# Edits to a two-helix minibinder against a chromo domain-containing protein

The target is a chromo domain-containing protein from *Glossina morsitans morsitans*.

Target sequence: MDNKGGDEKDNKKSMGFDRGLEPSKILGAADFSGELMFIIKWKGCDEVDLVPAKEANIKCPQLVIQFYEKRLICHAPDDDKNTDGNENSAN

Starting binder sequence: SRERERVYRRLYRKYRRPYDRLARNGSRSLRERYGEEKAEELIAILRENLELEMEIELRQALEAYEN

Here is the predicted structure of the unmutated complex.
């Protein structure tokens, strides 16, 4: 009988959160077949994986928030408060 | 200025080594898992993220330098 059937030590690679590792950092985002995916680096591992945003939002929300904050670093100048000097720029 | 360029080179070195490690060790694994074309796309995204982080840190360093 085949003990541990399918576990032939076939080196089937675990990916994503199936690695059992803690995520270290989100390095980017990509569209994969129409779905938003994050590129995640793992602690103790030199590899990165694509992980669905739906899963990352639940399992490592702090990293997701930090990633978005970096990209949203205050770009919102006050449109209403464009400087009078620029508009008048003449002297 | 020479200081701006020196800061830029230091930051480039700081971020380049982790990128090179990912590109060297991860590109084969990415190709096996996602295919060659997607793997190249992912590596380009990683480089773009590196460059963004470098630019943010450079801007912060230059503000501190000028003040």
């Amino acid at each position: 009988m085949d003990n541990k059937g399918g576990d032939e030590k076939d080196n089937k690679k675990s990916m994503g959160f199936d690695r059992g590792l803690e995520p270290s950092k989100i390095l980017g985002a990509a569209d994969f077949s129409g779905e938003l995916m994050f590129i995640i680096k793992w602690k103790g591992c030199d590899e990165v994986d694509l992980v669905p945003a739906k899963e990352a939002n639940i399992k490592c929300p702090q990293l997701v928030i930090q990633f978005y904050e970096k990209r949203l670093i205050c770009h919102a100048p006050d449109d209403d408060k464009n400087t009078d000097g620029n508009e008048n720029s003449a002297n | 200025s020479r200081e701006r360029e020196r800061v830029y080179r230091r930051l480039y070195r700081k971020y380049r080594r982790p990128y090179d490690r990912l590109a060297r060790n991860g590109s084969r694994s990415l190709r096996e898992r996602y295919g060659e074309e997607k793997a190249e796309e992912l590596i380009a995204i990683l480089r773009e993220n590196l460059e963004l982080e470098m630019e943010i840190e450079l801007r912060q360093a230059l503000e501190a330098y000028e003040n």

All structures here are modelled, and whether an edit strengthens, weakens or preserves binding was judged by computation, not by experiment.

## Helix 1 against E47 and V48

Trial 1 makes four edits to the starting design, which serves as the first template: S29W, G35S, L42I and N49S. In the template, the binder's S29 hydrogen-bonds to target E47, and G35 sits in the loop between the helices without a steady contact. On helix 2, L42 packs against target I39 and L50, while N49 packs on L27 and its side chain hydrogen-bonds to that residue's backbone. Predicted affinity falls, and the template stays. W29 now lies on V48 and D49, I42 keeps its contacts and adds F32, and S49 keeps the hydrogen bond but loses the packing. Serine is smaller than asparagine, which may explain that last loss, but the four edits cannot be separated here.

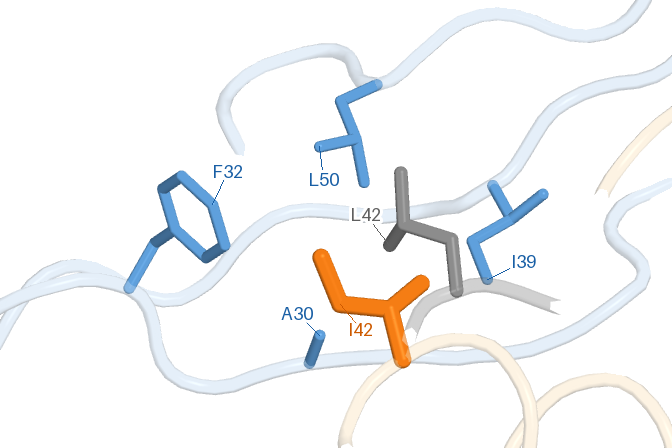
L42I beside target residues A30, F32, I39 and L50, with the old side chain in gray, the new one in orange and the target in blue. In every panel, a dashed line is a polar contact in that particular model; the text follows the consensus of the predictions, so the two can differ.

Trial 2 tests S29W alone, again replacing the serine that hydrogen-bonds to target E47. The edit is predicted to be neutral, and the template is kept. W29 packs on E47 and V48 instead of hydrogen-bonding. Nearby, the binder's R33 loses its salt bridge with D49, while Y19 gains a hydrogen bond to K25. The large aromatic surface probably repays what the lost polar contacts cost. Trial 1's fall therefore seems to need its other edits, alone or in combination.

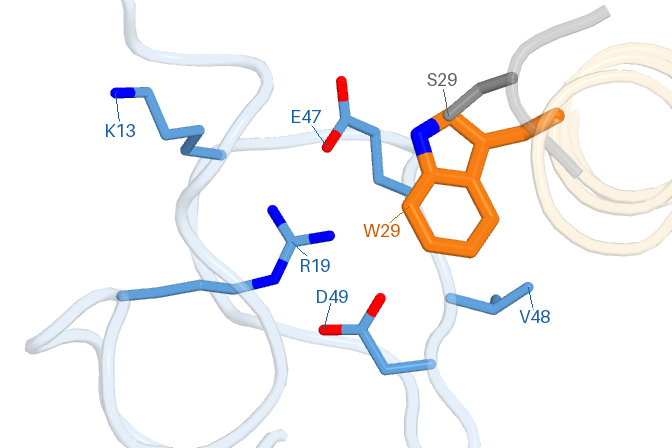
S29W beside target residues K13, R19, E47, V48 and D49.

Trial 3 pairs L22E with L30M, both on helix 1. L22 packs on target V48, and L30 makes only slight contact with the same valine. By the score, the variant is level with the template, which is not replaced. E22 leaves V48, forms a salt bridge with K25 and packs on K41; M30 packs on I39 and V48. A negative charge near two target lysines is a reasonable exchange for leucine's greasy contact, though M30 may also contribute.

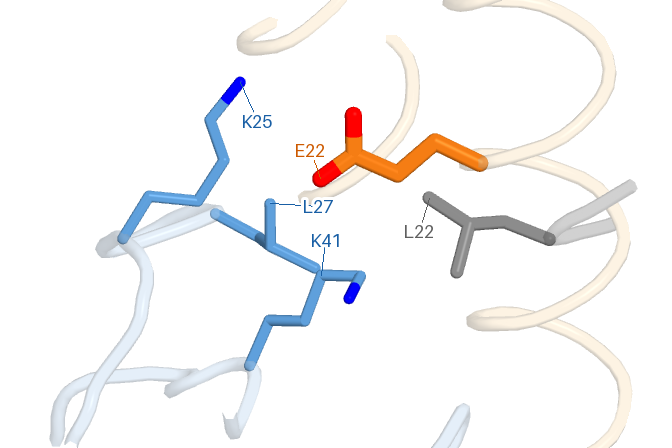
L22E beside target residues K25, L27 and K41, with the old binder laid onto the new pose.

## R33 and Y34 along the M15 and E47–L50 surface

Trial 4 combines L22M, R33M, Y34S and L42F. L22 packs on target V48 and L42 on I39 and L50. R33 packs on M15, forms salt bridges with E47 and D49, and hydrogen-bonds through its side chain to the backbone of V48, although target R19 lies close by with the same charge. Y34 packs on F32 and L50, and its side chain hydrogen-bonds to the backbone of L50. The combination is a far poorer predicted binder, and the template stands. The model settles on no dependable pose, so no new contacts can be read. Losing arginine's charge and tyrosine's ring together may be costly, but the trial cannot say which edit matters most.

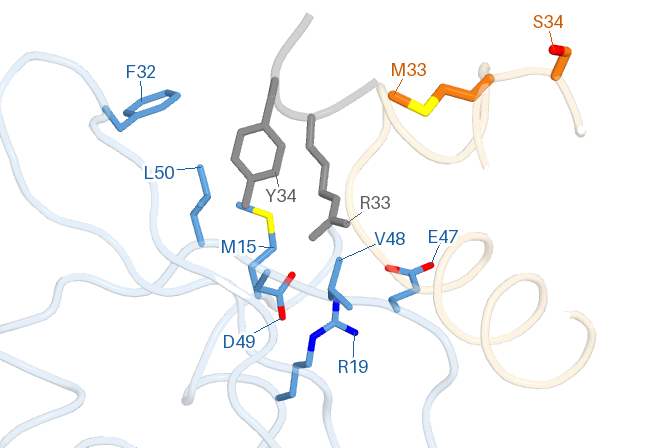
R33M and Y34S laid onto the earlier design's pose, beside target residues M15, R19, F32, E47, V48, D49 and L50.

Trial 5 joins R33V on helix 1 to I45M on helix 2. R33 has the charged and hydrogen-bonding contacts just described; I45 packs on target A30 and I39. The pair is expected to reduce affinity, so the template is retained. V33 touches only M15, M45 keeps A30 but not I39, and the whole pose shifts. Valine cannot form salt bridges or side-chain hydrogen bonds, a likely part of the loss, though this pair alone does not isolate it.

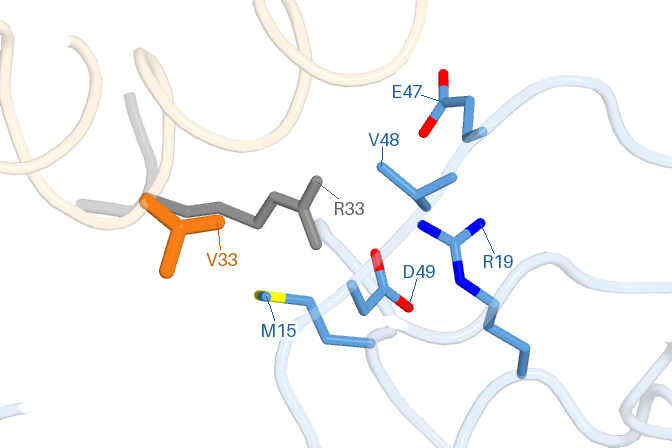
R33V beside target residues M15, R19, E47, V48 and D49.

## Along helix 2, and back to position 33

Trial 6 makes two edits on helix 2, L42M and L52A. L42 packs on target I39 and L50, and L52 packs on R71. Predicted affinity neither rises nor falls appreciably, and the template carries on. M42 holds both of its contacts and adds F32, whereas A52 reaches nothing steadily. Methionine is greasy like leucine, so it plausibly suits the same surface; its added contact may offset what the short alanine gives up.

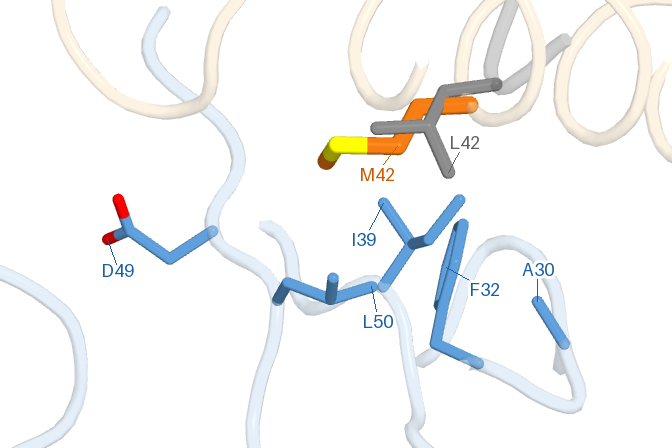
L42M beside target residues A30, F32, I39, D49 and L50.

Trial 7 changes four residues: L30R, R33I, K38E and E53D. L30 makes slight contact with target V48, and R33 has its salt bridges to E47 and D49. K38 packs on F32, with its side chain hydrogen-bonded to the backbone of D31, while E53 forms salt bridges with K25 and K70. The set is predicted to be strongly deleterious and is not carried forward. With no reliable pose, the new contacts remain unknown. One plausible contributor is K38E, which puts a negative charge near target D31, but blame cannot be divided among the four.

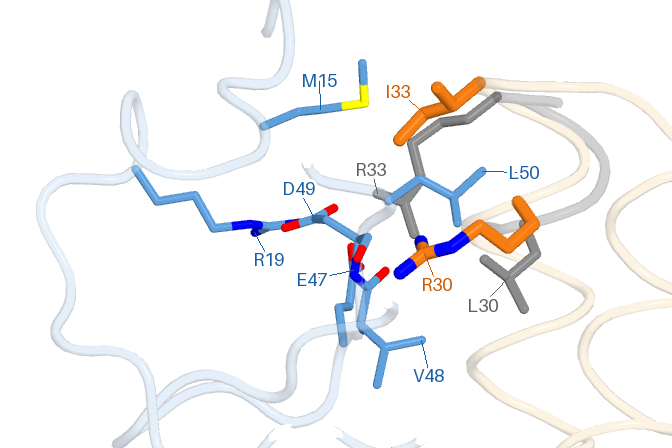
L30R and R33I laid onto the earlier design's pose, beside target residues M15, R19, E47, V48, D49 and L50.

Trial 8 pairs L22K with R33Q. L22 packs on target V48; R33 packs on M15, pairs with E47 and D49, and hydrogen-bonds to the backbone of V48. The result is predicted to be neutral, leaving the template as it was. K22 finds no steady partner. Q33 gives up the salt bridges but retains M15 and the hydrogen bond to V48's backbone. A polar, uncharged side chain can keep that bond while removing the like charge near R19, which may balance the loss.

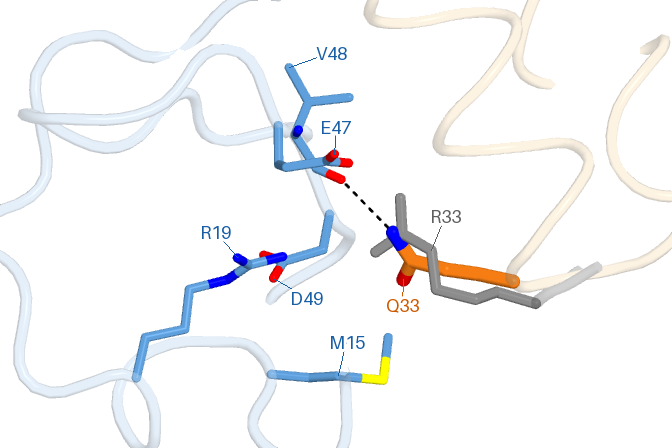
R33Q beside target residues M15, R19, E47, V48 and D49.

## Position 45 beside A30 and I39, and the ends of the interface

Trial 9 makes one edit, I45M. The isoleucine packs on target A30 and I39. The variant is a better predicted binder and becomes the new template. M45 itself keeps only A30, but elsewhere the binder's L22 reaches L27, N25 packs on D46 and S29 packs on E47. R33 loses its salt bridge with D49 and its hydrogen bond to V48. These mixed changes do not clearly explain the gain. Since I45M is beneficial alone, R33V becomes the likelier source of trial 5's fall.

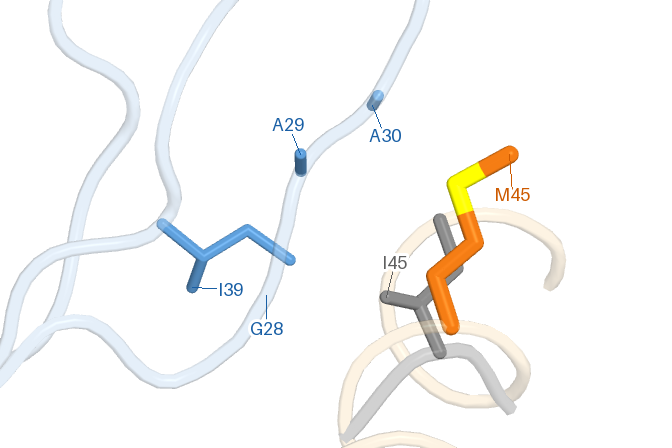
I45M beside target residues G28, A29, A30 and I39.

Trial 10 applies R33N, E41R, L52F and E63T to the new template. R33 now packs on target M15 and D49 and pairs with E47, still near the like-charged R19. L52 packs on R71, while E41 and E63 have no steady contact. Predicted affinity rises, and all four edits enter the template. N33 packs on M15 and hydrogen-bonds through its side chain to V48's backbone; F52 covers both R71 and C74. R41 and T63 still touch nothing steadily. The larger aromatic ring at 52 probably helps, but the credit belongs to the set.

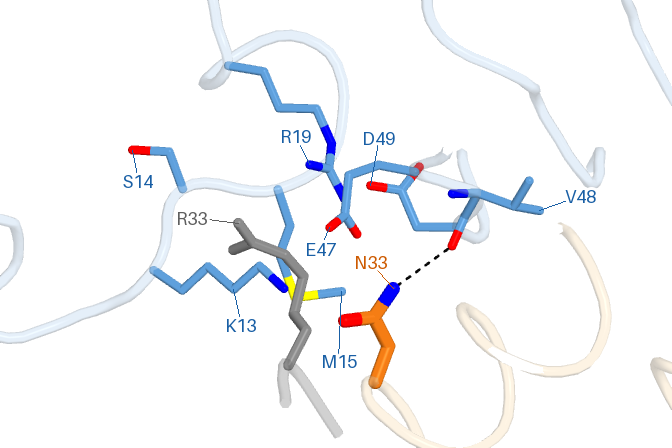
R33N beside target residues K13, S14, M15, R19, E47, V48 and D49.

Trial 11 edits four contact residues: N33G, L46I, F52L and E53G. N33 and F52 make the contacts just described. L46 packs on target L27 and I39, and E53 forms salt bridges with K25 and K70. The variant is far inferior by the score, so the template holds. Its pose is too uncertain to yield contacts. Glycine has no side chain to replace asparagine's hydrogen bond or glutamate's charge, a likely part of the damage, though the shares remain unknown.

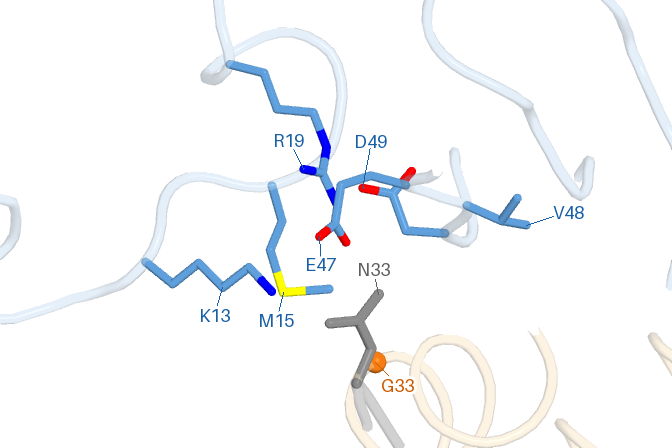
N33G laid onto the earlier design's pose, beside target residues K13, M15, R19, E47, V48 and D49.

Trial 12 tests L22Q alone. In the current template, L22 packs on target K25. The edit is expected to reduce affinity and is dropped. Q22 makes only marginal contact with K25 and L27, while I56 on helix 2 gains packing on K70. Glutamine probably loses leucine's greasy contact without supplying the charge that E22 offered K25 in trial 3.

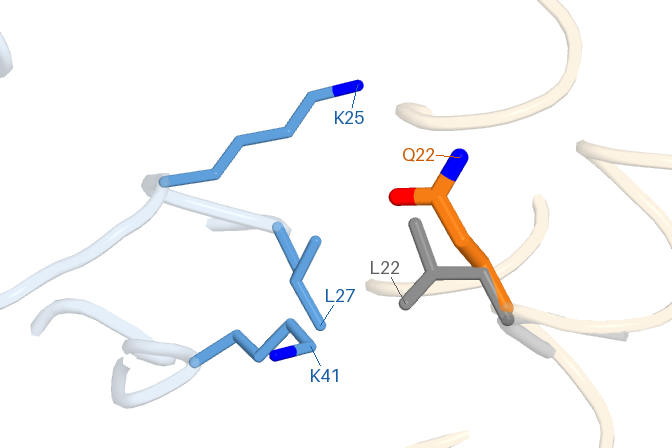
L22Q beside target residues K25, L27 and K41.

Trial 13 combines M45I with L58I, both on helix 2. M45 packs on target A30, and L58 has no steady contact. The pair is predicted to be beneficial and becomes the template. I45 keeps A30 and regains I39, while I58 still touches nothing steadily. The recovered greasy contact may help, but the reverse swap was favored in trial 9, so the preference at 45 seems to depend on the surrounding sequence, and L58I may play a part.

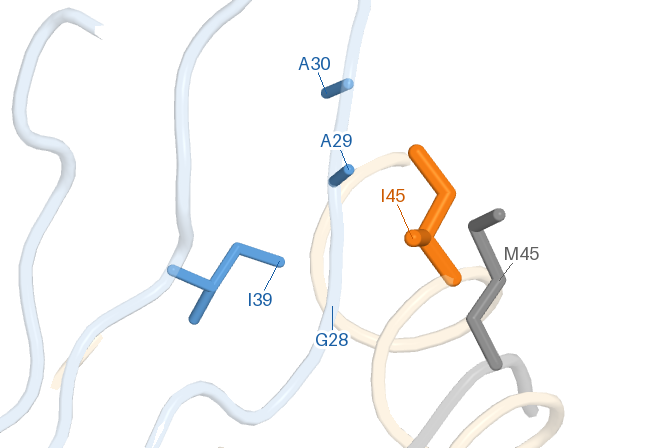
M45I beside target residues G28, A29, A30 and I39.

## Helix 1 from D46 to L50

Trial 14 makes two edits on helix 1, N25D and Y34R. N25 packs on target D46. Y34 packs on M15, D49 and L50, with its side chain hydrogen-bonded to L50's backbone. The double variant is a poorer predicted binder, and the template remains. D25 still packs on D46 but now brings a like charge near it; R34 keeps only L50. Repulsion at 25 and lost contacts at 34 could both contribute.

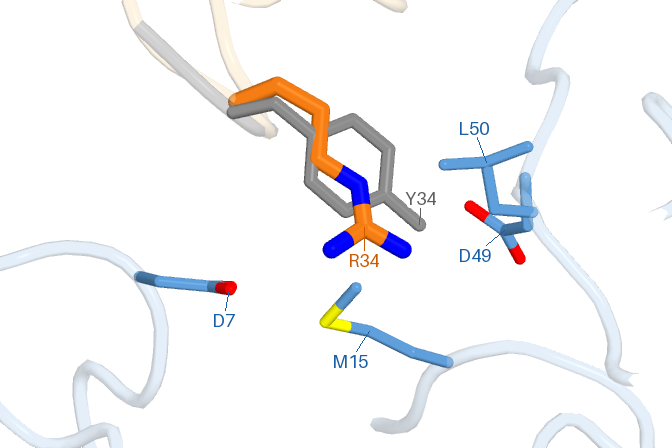
Y34R beside target residues D7, M15, D49 and L50.

Trial 15 joins S29M to R59Y. S29 packs on target E47 and V48, and its side chain hydrogen-bonds to E47 and to V48's backbone. On helix 2, R59 packs on P77. Predicted affinity falls sharply, and neither edit is kept. M29 packs only on D49, Y59 has no steady contact, and the pose shifts. Methionine cannot replace serine's side-chain hydrogen bonds, one probable cost, but R59Y shares the blame.

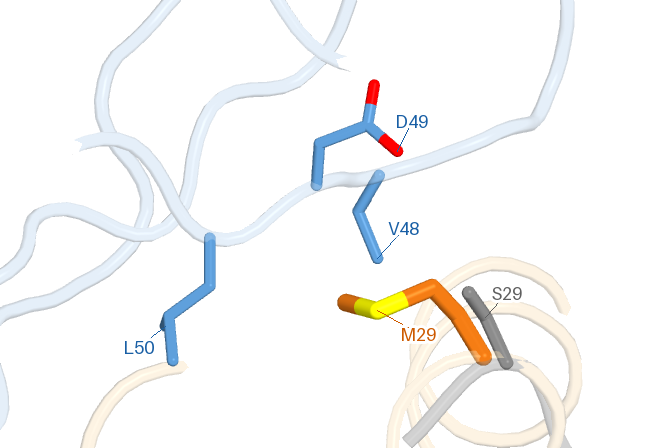
S29M beside target residues V48, D49 and L50, with the old binder laid onto the new pose.

Trial 16 tests Y34W alone, replacing the tyrosine that packs on target M15, D49 and L50 and hydrogen-bonds to L50's backbone. By the score the edit is inferior, and the template does not change. W34 packs only on L50, and neighboring N33 loses M15. Tryptophan is aromatic too, so the loss of tyrosine's hydrogen bond is a likely reason.

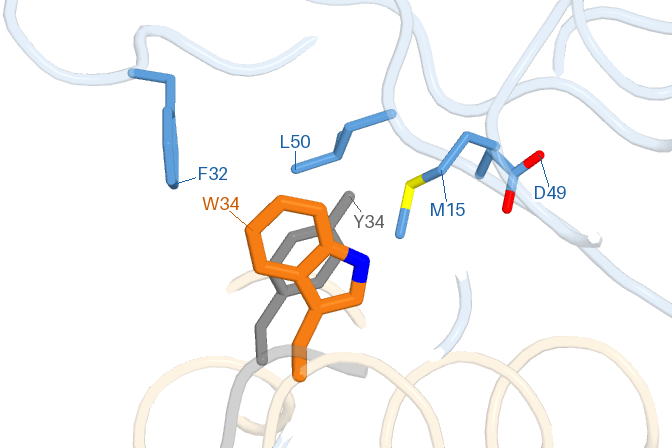
Y34W beside target residues M15, F32, D49 and L50.

## The complete design

The best design is the one from trial 13, predicted to bind far better than the start. It carries R33N, E41R, L52F, L58I and E63T, with isoleucine back at position 45.

Final binder sequence: SRERERVYRRLYRKYRRPYDRLARNGSRSLRENYGEEKAERLIAILRENLEFEMEIEIRQALTAYEN

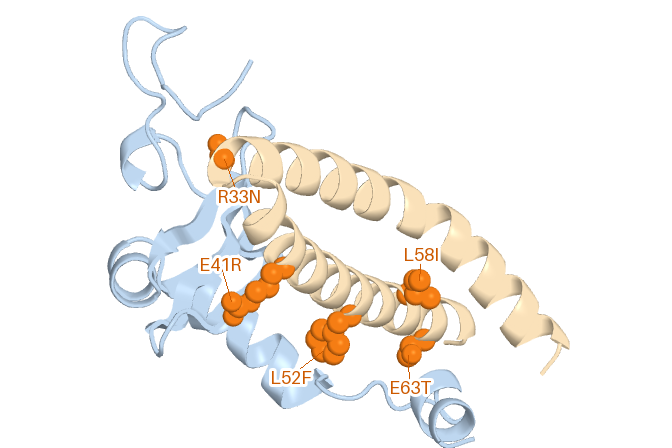
The whole final complex, with the target in pale blue, the binder in pale orange and the side chains that differ from the start as orange spheres.

## What this target wants from a binder

The predictions favor a helix 1 that meets target M15 and the D46–L50 stretch with mostly polar side chains. Position 34 wants tyrosine: tryptophan alone lowers the prediction, and serine and arginine appear only in losing combinations. Position 33 suits a side chain that can hydrogen-bond to V48's backbone. Asparagine belongs to a winning set and glutamine to a neutral pair, while valine, isoleucine, methionine and glycine all sit in losing sets. Serine at 29 is a sound choice, though tryptophan was neutral in the starting design. At 25, an acid facing D46 is a doubtful choice.

Position 22 favors leucine over glutamine; glutamate and lysine came through only in neutral pairs.

Helix 2 needs a greasy face at 42, 45 and 46 against L27, A30, F32, I39 and L50. Leucine serves well at 42 and 46, and either isoleucine or methionine can work at 45, depending on context. N49 bonds to L27's backbone. Further along, phenylalanine at 52 covers R71 and C74, and glutamate at 53 pairs with K25 and K70. Shortening or removing that acid occurs only in strongly losing sets, so it is best avoided, even though its own share was never isolated.